Mutating an Antibody Fv Against a DUF1883 Domain-Containing Protein

The target is a DUF1883 domain-containing protein from Enterobacterales, and the binder is an antibody Fv, made of a VH and a VL chain. The site they share poses a mixed chemical problem. Target R38 and R40 bring positive charge, D41 brings negative charge, and Q42 and F43 offer backbone groups that want hydrogen-bond partners. Beside them lies a greasy, aromatic patch that includes L27, Y34, Y37, F43 and I68. A binder has to satisfy charge, polar backbone and grease at once. All structures and outcomes here are computed predictions, not measurements.

Residues are numbered sequentially along each chain, not by an antibody scheme.

Target sequence: MTFIHSRMHLTADSIISVHSTHESNILLLDDENYSAYRCRDQFIYHGGFYRNFPAKISIPYTGNWNIILALPSEHITKIRHSINIIPA
Starting Fv: VH: EVQLLQSGAELVRPGALVKLSCKASGFSITDHIMHWVKQRPEQGLEWFGWINTRSGLTIYDPKFQGKASITADTSSNTAYLQLSSLTSEDTAVYYCAGPESGNSGLVYWGQGTSVTVSS VL: DVLMTQTPLSLPVSLGDQASISCRSSQSLLDSFGDHMLEWYLQKPGQSPKLLIYKNSNRASGVPDRFSGSGSGTDFTLKISRVEAEDLGVYYCFQYLGFQETFGGGTKLEIK

The two are predicted to dock like this:
């Protein structure tokens, strides 16, 4: 598995805490911006490339959020991950 | 008509830095995500990364993370790819590409810029 | 990255033949909206790539209807019903589901 997509309802100022055994791109975007990416339009996201974990991203406002974890493609290495929510 | 015009061929030394350009005409680079694609001699296409030109945020294939900096200058309608610490593995043609609204595919492609890294 | 495996590496044909190119992904390319985030490109010798198919089954503007894309999940096929000389070149499948995008290794369509 080379990427994870989790969609969940989150409240403002909650924190997403992401662990990964490998450096990864971690993106957080609402439904509107996720749809814009699918059309290759401009969009807003939070996060980016992380080498150290846990990676923490604050939720800007209450709503439905898409969490994308893009993992390395190499299948010879076991890759473990977790996504935890720290309440506001 | 839409056109992506890329800068000319580069011959550079190992360890050097080069900055490639991709100038758009017929549309604004602020409308879409701009992409860069690498093709080594006699090899296939490799996606390099994209830039969101409004926010300046970029995503790279992890194997190129730290090798490059993708930027954009909206006033000149130009995207850039800067490559650093060059090695023979960086010898390639580099394409810029962008979508057409509504199709979501990469409809527009530059002509490619050849970079040769030689000692 | 999602691994994209194309077969065959080389596909020799006679003009007028049907051609079939396979692409397999290491994970499903179906997004949460029900679309397969898969594209097909053709690169003719000395040219930049050209989009043929987007979202697995939709032909890009100006692409002849002899090109069709099919498949689902992890297995995809590009079919050319009657190969013409202008169709020769290298075909690439491409995925963009996880914000990190990947080309397949390419399939060279060439004359026997």
């Amino acid at each position: 598995m080379t990427f994870i997509h989790s969609r969940m309802h989150l409240t403002a100022d909650s924190i997403i805490s992401v662990h990964s055994t490998h450096e990864s791109n971690i993106l957080l975007l609402d439904d509107e911006n996720y749809s814009a990416y699918r059309c290759r339009d401009q969009f807003i996201y939070h996060g980016g490339f992380y080498r150290n974990f846990p990676a923490k991203i604050s939720i800007p406002y209450t709503g439905n959020w898409n969490i994308i974890l893009a993992l390395p493609s190499e299948h010879i290495t076991k890759i473990r991950h977790s996504i935890n929510i720290i309440p506001a | 008509e839409v056109q992506l015009l890329q800068s000319g061929a580069e011959l550079v030394r190992p360890g050097a830095l080069v900055k490639l350009s991709c100038k758009a005409s017929g549309f604004s680079i602020t409308d879409h995500i701009m992409h860069w694609v690498k093709q080594r001699p006699e090899q296939g296409l490799e996606w390099f990364g994209w830039i969101n030109t409004r926010s300046g945020l970029t995503i790279y294939d992890p194997k190129f993370q730290g090798k490059a900096s993708i930027t954009a200058d909206t006033s000149s309608n130009t995207a850039y790819l800067q490559l650093s610490s060059l090695t023979s593995e960086d010898t390639a043609v580099y394409y810029c590409a962008g979508p057409e609204s509504g199709n979501s595919g990469l409809v527009y492609w530059g002509q490619g810029t050849s970079v040769t890294v030689s000692s | 990255d999602v691994l994209m495996t194309q077969t065959p590496l080389s596909l020799p044909v006679s003009l007028g033949d049907q051609a079939s190119i396979s692409c397999r992904s290491s994970q499903s390319l179906l997004d949460s909206f029900g679309d397969h985030m898969l594209e097909w490109y053709l690169q003719k010798p000395g040219q930049s790539p050209k989009l043929l198919i987007y979202k697995n089954s939709n032909r890009a503007s100006g692409v002849p209807d002899r090109f069709s894309g099919s498949g689902s999940g992890t297995d995809f096929t590009l079919k050319i019903s009657r190969v013409e000389a202008e169709d020769l070149g290298v075909y690439y499948c491409f995925q963009y589901l996880g914000f990190q995008e990947t080309f397949g290794g390419g399939t060279k369509l060439e004359i026997k």

In the starting design, VH covers the 40-45 stretch of the target, while VL reaches R38, the greasy patch and the target's N-terminal strand. Each design below mutates the best design so far.

The first design carries R54K in VH and G98Y in VL. R54, in CDR-H2, lies against target Q42, and G98, in CDR-L3, only grazes F3, I68 and A70. Together the mutations are predicted to diminish binding strongly, so the starting design remains the best. The model gives no trustworthy placement for the altered pair, so new contacts can't be read. One possible reason is that tyrosine is far bulkier than the glycine it replaces.

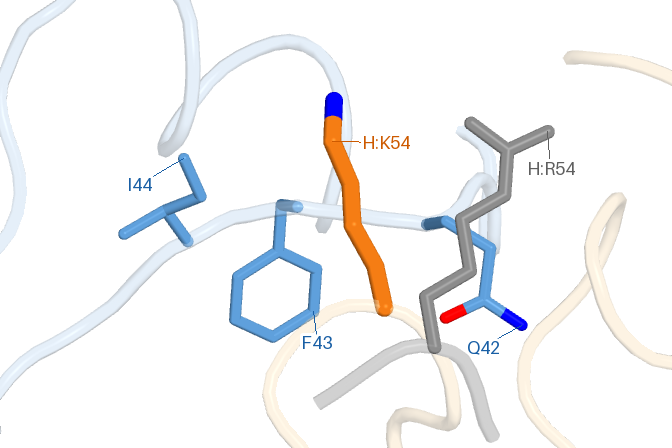
Close-up of VH R54K near target Q42, F43 and I44, with the old side chain in gray, the new one in orange and the target in blue. Each close-up shows one of several predicted models, with close polar atoms joined by dashes; the text counts only contacts that most of the models share.

Next come Y96E and F99L, both in CDR-L3 of VL. Y96 rests on target R40 and its backbone hydrogen-bonds to Y37, while F99 sits in the greasy patch against L27, L29, Y34, Y37, F43 and I68. Predicted affinity decreases sharply, and the pair is dropped. E96 does form a salt bridge with R40, and L99 still touches L27 and Y37 while adding I68 and A70 as neighbors. These contacts don't account for so large a loss, and the two mutations can't be separated.

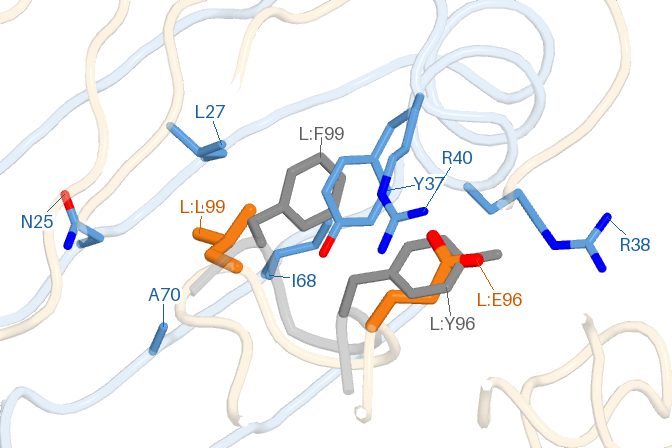
Close-up of VL Y96E and F99L with target N25, L27, Y37, R38, R40, I68 and A70.

The following design combines I33V and G105Y in VH with S32R in VL. I33, in CDR-H1, pairs backbone to backbone with target R40 and packs against D41, Q42 and F43. G105 lies close to R40, and S32 close to Y34, both with slight contact. The trio is predicted to be strongly deleterious and is not kept. The modelled pose is too uncertain to interpret. Perhaps the added bulk of Y105 and R32 is hard to fit, but no single mutation is isolated.

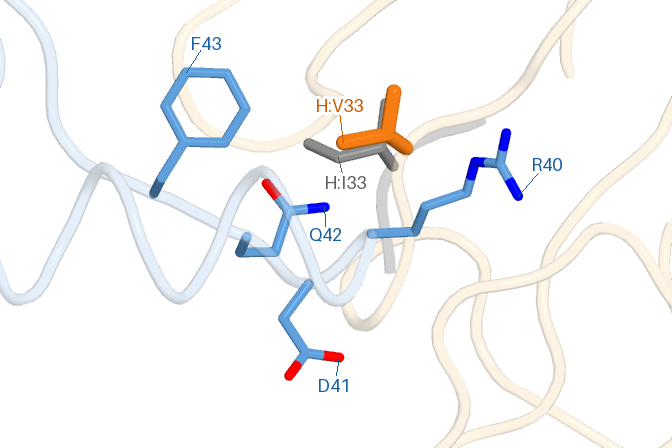
Close-up of VH I33V with target R40, D41, Q42 and F43.

T53Q in VH is tested alone. T53, in CDR-H2, hydrogen-bonds to target Q42 through both its backbone and its side chain. The mutation is predicted to be neutral, and T53 stays. Q53 keeps the backbone bond but loses the side-chain one. Meanwhile VH D31 gains a backbone pairing with Q42, which may offset the loss.

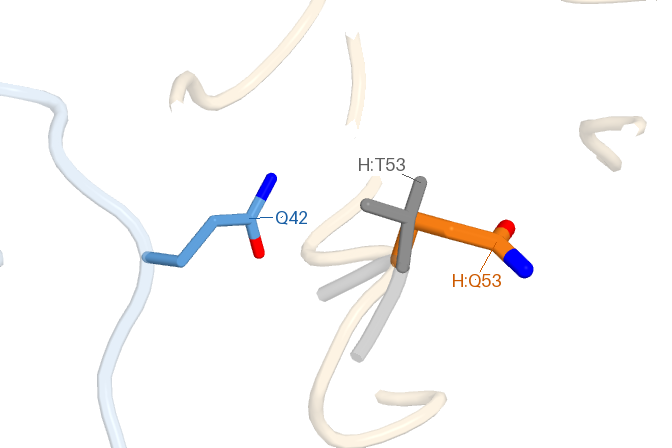
Close-up of VH T53Q beside target Q42.

Now D31K in VH is paired with L97Y in VL. D31, in CDR-H1, sits lightly beside target D41 and Q42, and L97, in CDR-L3, packs on F3. This design is predicted to improve binding, and both mutations are carried forward. K31 pairs with the backbone of Q42, while Y97 covers F3 and H5 and hydrogen-bonds to H5. A likely reason is that lysine removes a negative charge from beside D41 and tyrosine adds a polar group to an aromatic ring, though the gain can't be divided between them.

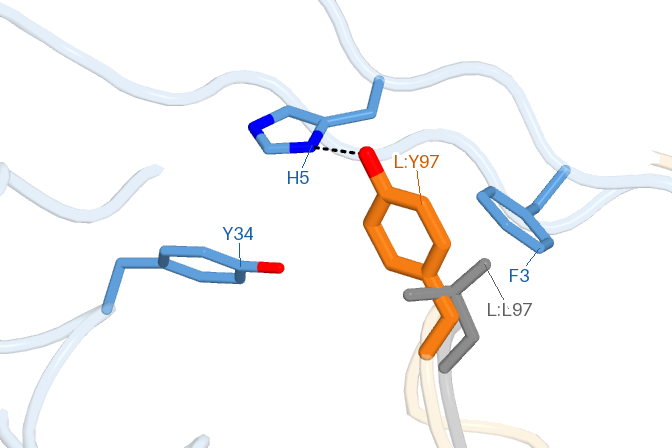
Close-up of VL L97Y with target F3, H5 and Y34.

P99R in VH changes a CDR-H3 residue that packs on target R40. Alone, it is predicted to impair binding severely, so P99 is retained. R99 still lies against R40, but now as a like charge. The whole pose shifts: VH G102 and N103 find backbone bonds to C39, while K31 and I33 lose theirs to Q42 and R40. Repulsion between the two arginines is a plausible cause.

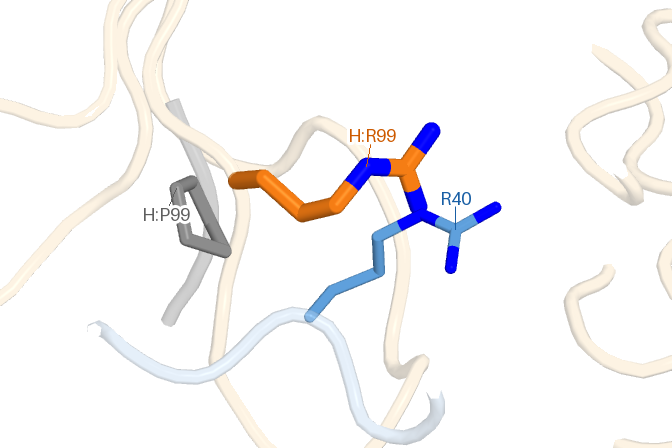
Close-up of VH P99R near target R40, with the old binder laid onto the new pose.

I29N and I59N, both in VH, come next. I29, in CDR-H1, offers its backbone to target Q42, and I59, in CDR-H2, brushes N25. The pair is predicted to diminish binding by a large margin and is left behind. No reliable interface emerges from the model. Swapping two greasy side chains for polar ones may disturb the loops themselves, but the contacts can't confirm this.

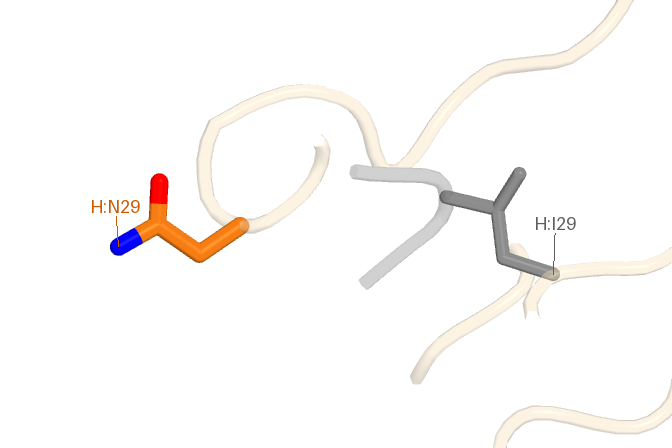
Close-up of VH I29N laid onto the earlier design's pose, with no target residue near enough to be drawn.

Another design joins N52K in VH to E39I in VL. N52, in CDR-H2, packs on target F43 and its side chain hydrogen-bonds to that residue's backbone. E39, in CDR-L1, makes a salt bridge with R40. Predicted affinity decreases greatly, and neither mutation is kept. The new placement is unreliable, yet one cost seems likely: isoleucine has no charge with which to answer R40.

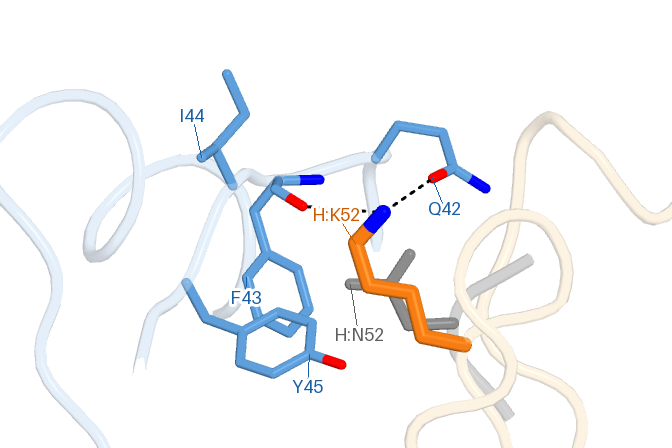
Close-up of VH N52K with target Q42, F43, I44 and Y45.

M37Y in VL is then tried by itself. M37, in CDR-L1, packs on target R38. The mutation is predicted to be strongly deleterious in this setting, and M37 stays. Y37 of VL still lies on R38, but across the interface VH W50 leaves target Y37 and VH R54 loses a backbone bond to Q42. These scattered changes hardly explain the size of the drop.

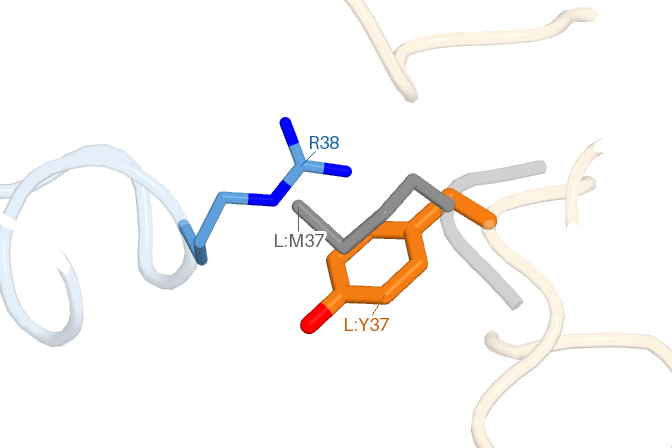
Close-up of VL M37Y beside target R38.

Three mutations follow together: I33E and N52S in VH, and E39M in VL. I33 packs among target R40, D41 and F43 and pairs with R40's backbone, N52 holds the backbone of F43, and E39 bridges to R40. The set is predicted to impair binding heavily and is discarded. No dependable pose is available. Placing glutamate near D41 while removing the acid that faces R40 probably puts charge in the wrong places.

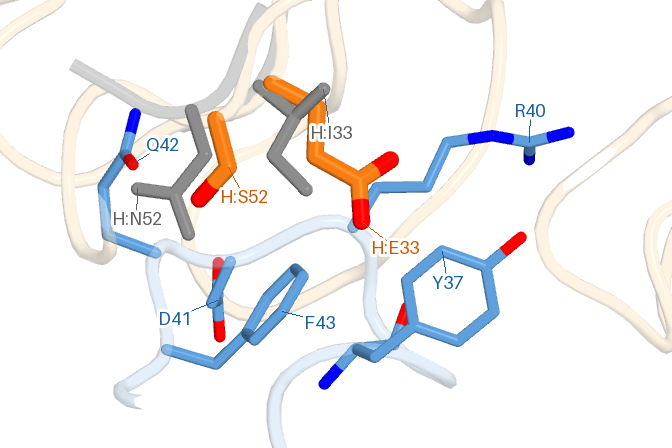
Close-up of VH I33E and N52S, laid onto the earlier design's pose, with target Y37, R40, D41, Q42 and F43.

The next design has I33F in VH and Y97L in VL. I33 has the contacts just described, and Y97 touches target F3 and H5, with a hydrogen bond to H5. Predicted affinity decreases plainly, so both original residues remain. F33 reaches Y37 as well as R40, D41 and F43, but its backbone pairing with R40 is gone. L97 keeps only F3. The lost hydrogen bonds may outweigh the extra aromatic contact.

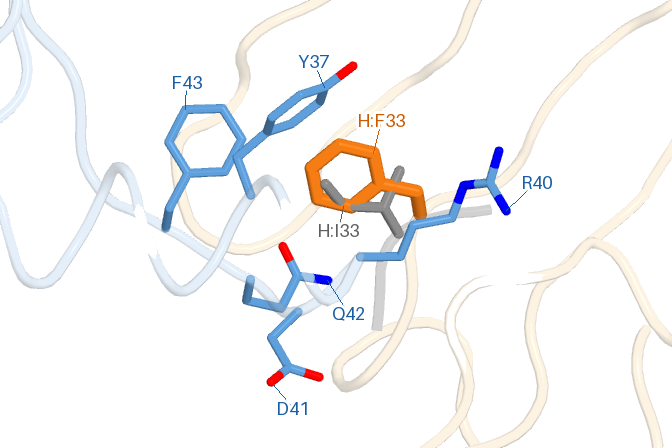
Close-up of VH I33F with target Y37, R40, D41, Q42 and F43.

N52R in VH is combined with F33W and Y97W in VL. N52 again holds F43's backbone, F33 packs on target D31, Y34 and R38, and Y97 covers F3 and H5. This trio is predicted to diminish binding strongly and is rejected. The model doesn't settle on a credible arrangement. All three new side chains are larger than the old ones, so crowding is a reasonable guess.

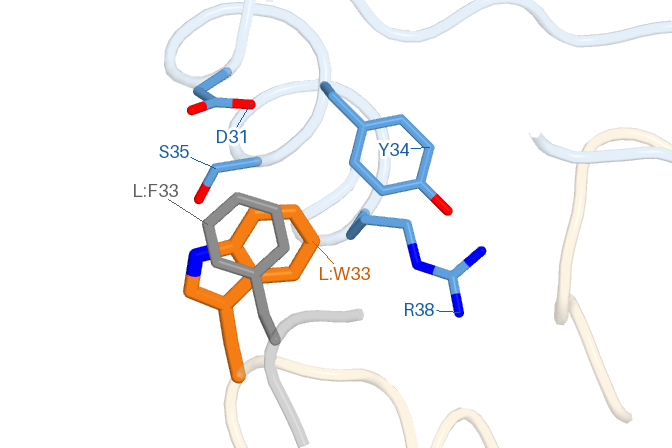
Close-up of VL F33W with target D31, Y34, S35 and R38.

Y96S in VL is a single mutation. Y96 packs on target R40, and its backbone hydrogen-bonds to Y37. The change is predicted to be beneficial, and S96 joins the best design so far. S96 itself makes only slight contact with Y37 and R40. Elsewhere VH I33 reaches Q42 and VL D1 pairs with the backbone of L71. Less bulk may let neighboring parts settle better, although the contacts don't prove it.

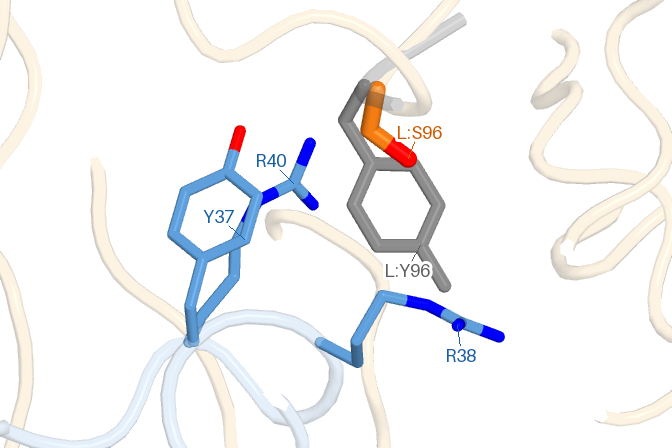
Close-up of VL Y96S with target Y37, R38 and R40.

I33L and S104G in VH now accompany M37Y in VL. I33 keeps its place against R40, D41, Q42 and F43, S104 in CDR-H3 gives a backbone bond to R40, and M37 lies lightly on R38. The combination is predicted to impair binding, and none of it is kept. Strikingly, L33 preserves all of isoleucine's listed contacts, G104 keeps its backbone bond, and Y37 of VL packs on R38. The local contacts therefore leave the loss unexplained.

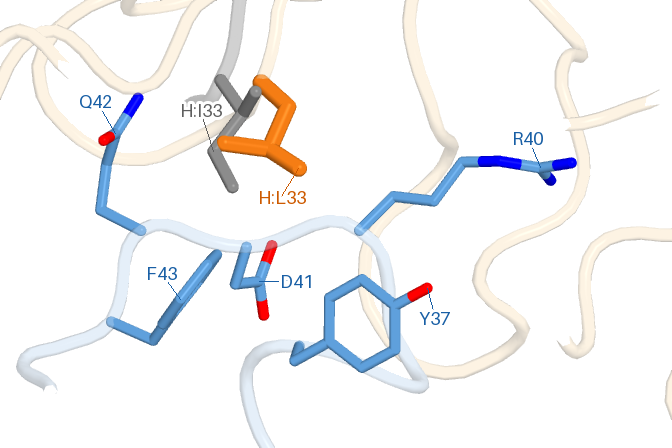
Close-up of VH I33L with target Y37, R40, D41, Q42 and F43.

The next design again has S104G in VH and M37Y in VL, now with F99L in VL and with I33 unchanged. S104 and M37 start with the contacts just given, while F99 packs on target F3, L27, L29, Y34, Y37, F43 and I68. This trio is predicted to boost binding, and all three mutations are carried forward. G104 keeps its bond to R40 and Y37 of VL packs on R38. L99 nestles among N25, L27, Y37, I68 and A70, with a backbone bond to Y37. Leucine's compact, greasy side chain plausibly suits that patch, but the credit remains shared.

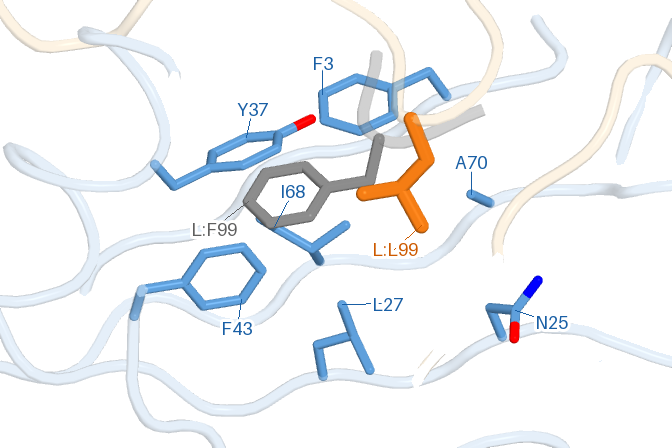
Close-up of VL F99L with target F3, N25, L27, Y37, F43, I68 and A70.

N52E and S55L in VH are then joined by Q100V in VL. N52's side chain bonds to F43's backbone, S55 packs on target Y45, and Q100, in CDR-L3, bonds to the backbone of P72. Together they are predicted to diminish binding, so the best design so far is unchanged. E52 packs on Q42 and F43 without the old bond, L55 still meets Y45, and V100 turns to M1 and F3. Losing two polar side-chain anchors is a likely part of the cost.

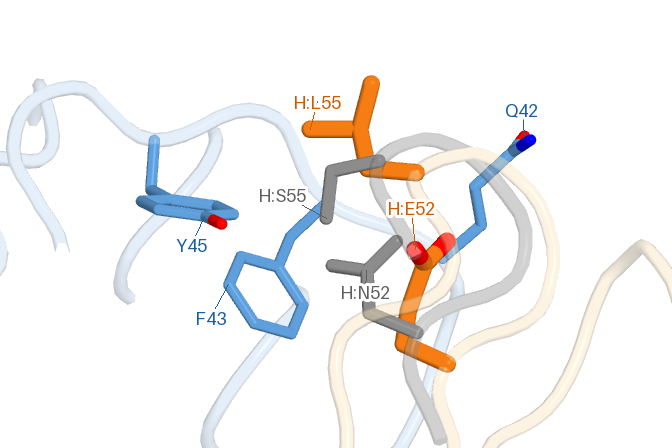
Close-up of VH N52E and S55L with target Q42, F43 and Y45.

Finally, T30Y and H32N are made in CDR-H1 of VH. T30 sits lightly by target Q42, while H32 hydrogen-bonds to D41 through its side chain and to Q42 through its backbone. Predicted affinity decreases, and neither mutation is adopted. Y30 adds no firm contact, and N32 keeps only slight ones, with both hydrogen bonds gone. That loss probably matters, though the mutations were not tested apart.

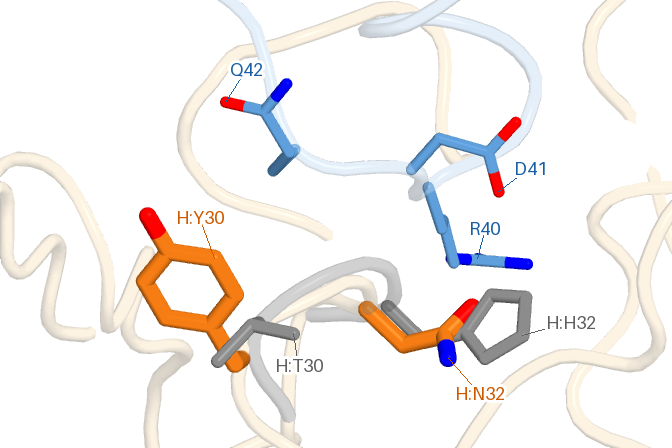
Close-up of VH T30Y and H32N with target R40, D41 and Q42.

The overall best is therefore the design carrying D31K and S104G in VH, with M37Y, Y96S, L97Y and F99L in VL. Its predicted improvement over the starting Fv is large.

Best Fv: VH: EVQLLQSGAELVRPGALVKLSCKASGFSITKHIMHWVKQRPEQGLEWFGWINTRSGLTIYDPKFQGKASITADTSSNTAYLQLSSLTSEDTAVYYCAGPESGNGGLVYWGQGTSVTVSS VL: DVLMTQTPLSLPVSLGDQASISCRSSQSLLDSFGDHYLEWYLQKPGQSPKLLIYKNSNRASGVPDRFSGSGSGTDFTLKISRVEAEDLGVYYCFQSYGLQETFGGGTKLEIK

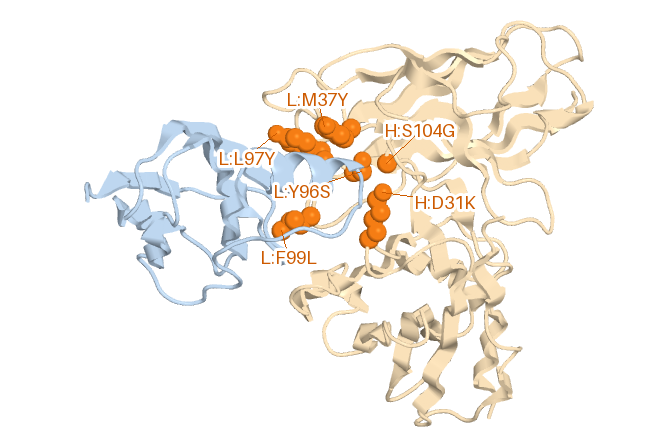
The whole final complex, with the target in pale blue, the binder in pale orange and the side chains that differ from the start as orange spheres.

What does this target want from a binder? Along the 40-43 stretch, the predictions favor a VH that meets the backbone closely. They favor isoleucine at VH 33, since valine, glutamate, phenylalanine and leucine all appear in weaker designs, though always with other mutations. At VH 52 they favor asparagine, whose side chain holds F43's backbone; lysine, serine, arginine and glutamate all fare worse, again only in combinations. H32 looks worth keeping for D41 and Q42, and lysine at VH 31 suits the neighborhood of D41. VH 53 is more forgiving, as threonine and glutamine rank about equally.

Around target R40, the predictions favor an acid at VL 39 and warn clearly against arginine at VH 99, which fails alone. An added acid is no sure remedy, however: glutamate at VL 96 appears in a much weaker design, while small serine there helps on its own.

Near F3 and H5, tyrosine at VL 97 is favored over leucine or tryptophan, with the caution that it was never tested alone. For the greasy patch around L27, I68 and A70, leucine at VL 99 belongs to the best design, yet it also appears in a poor one beside E96. Likewise, tyrosine at VL 37 hurts alone in one background and belongs to a beneficial trio in another. The broader lesson is to match charge, keep the polar anchors, avoid needless bulk, and judge each mutation in the company it keeps.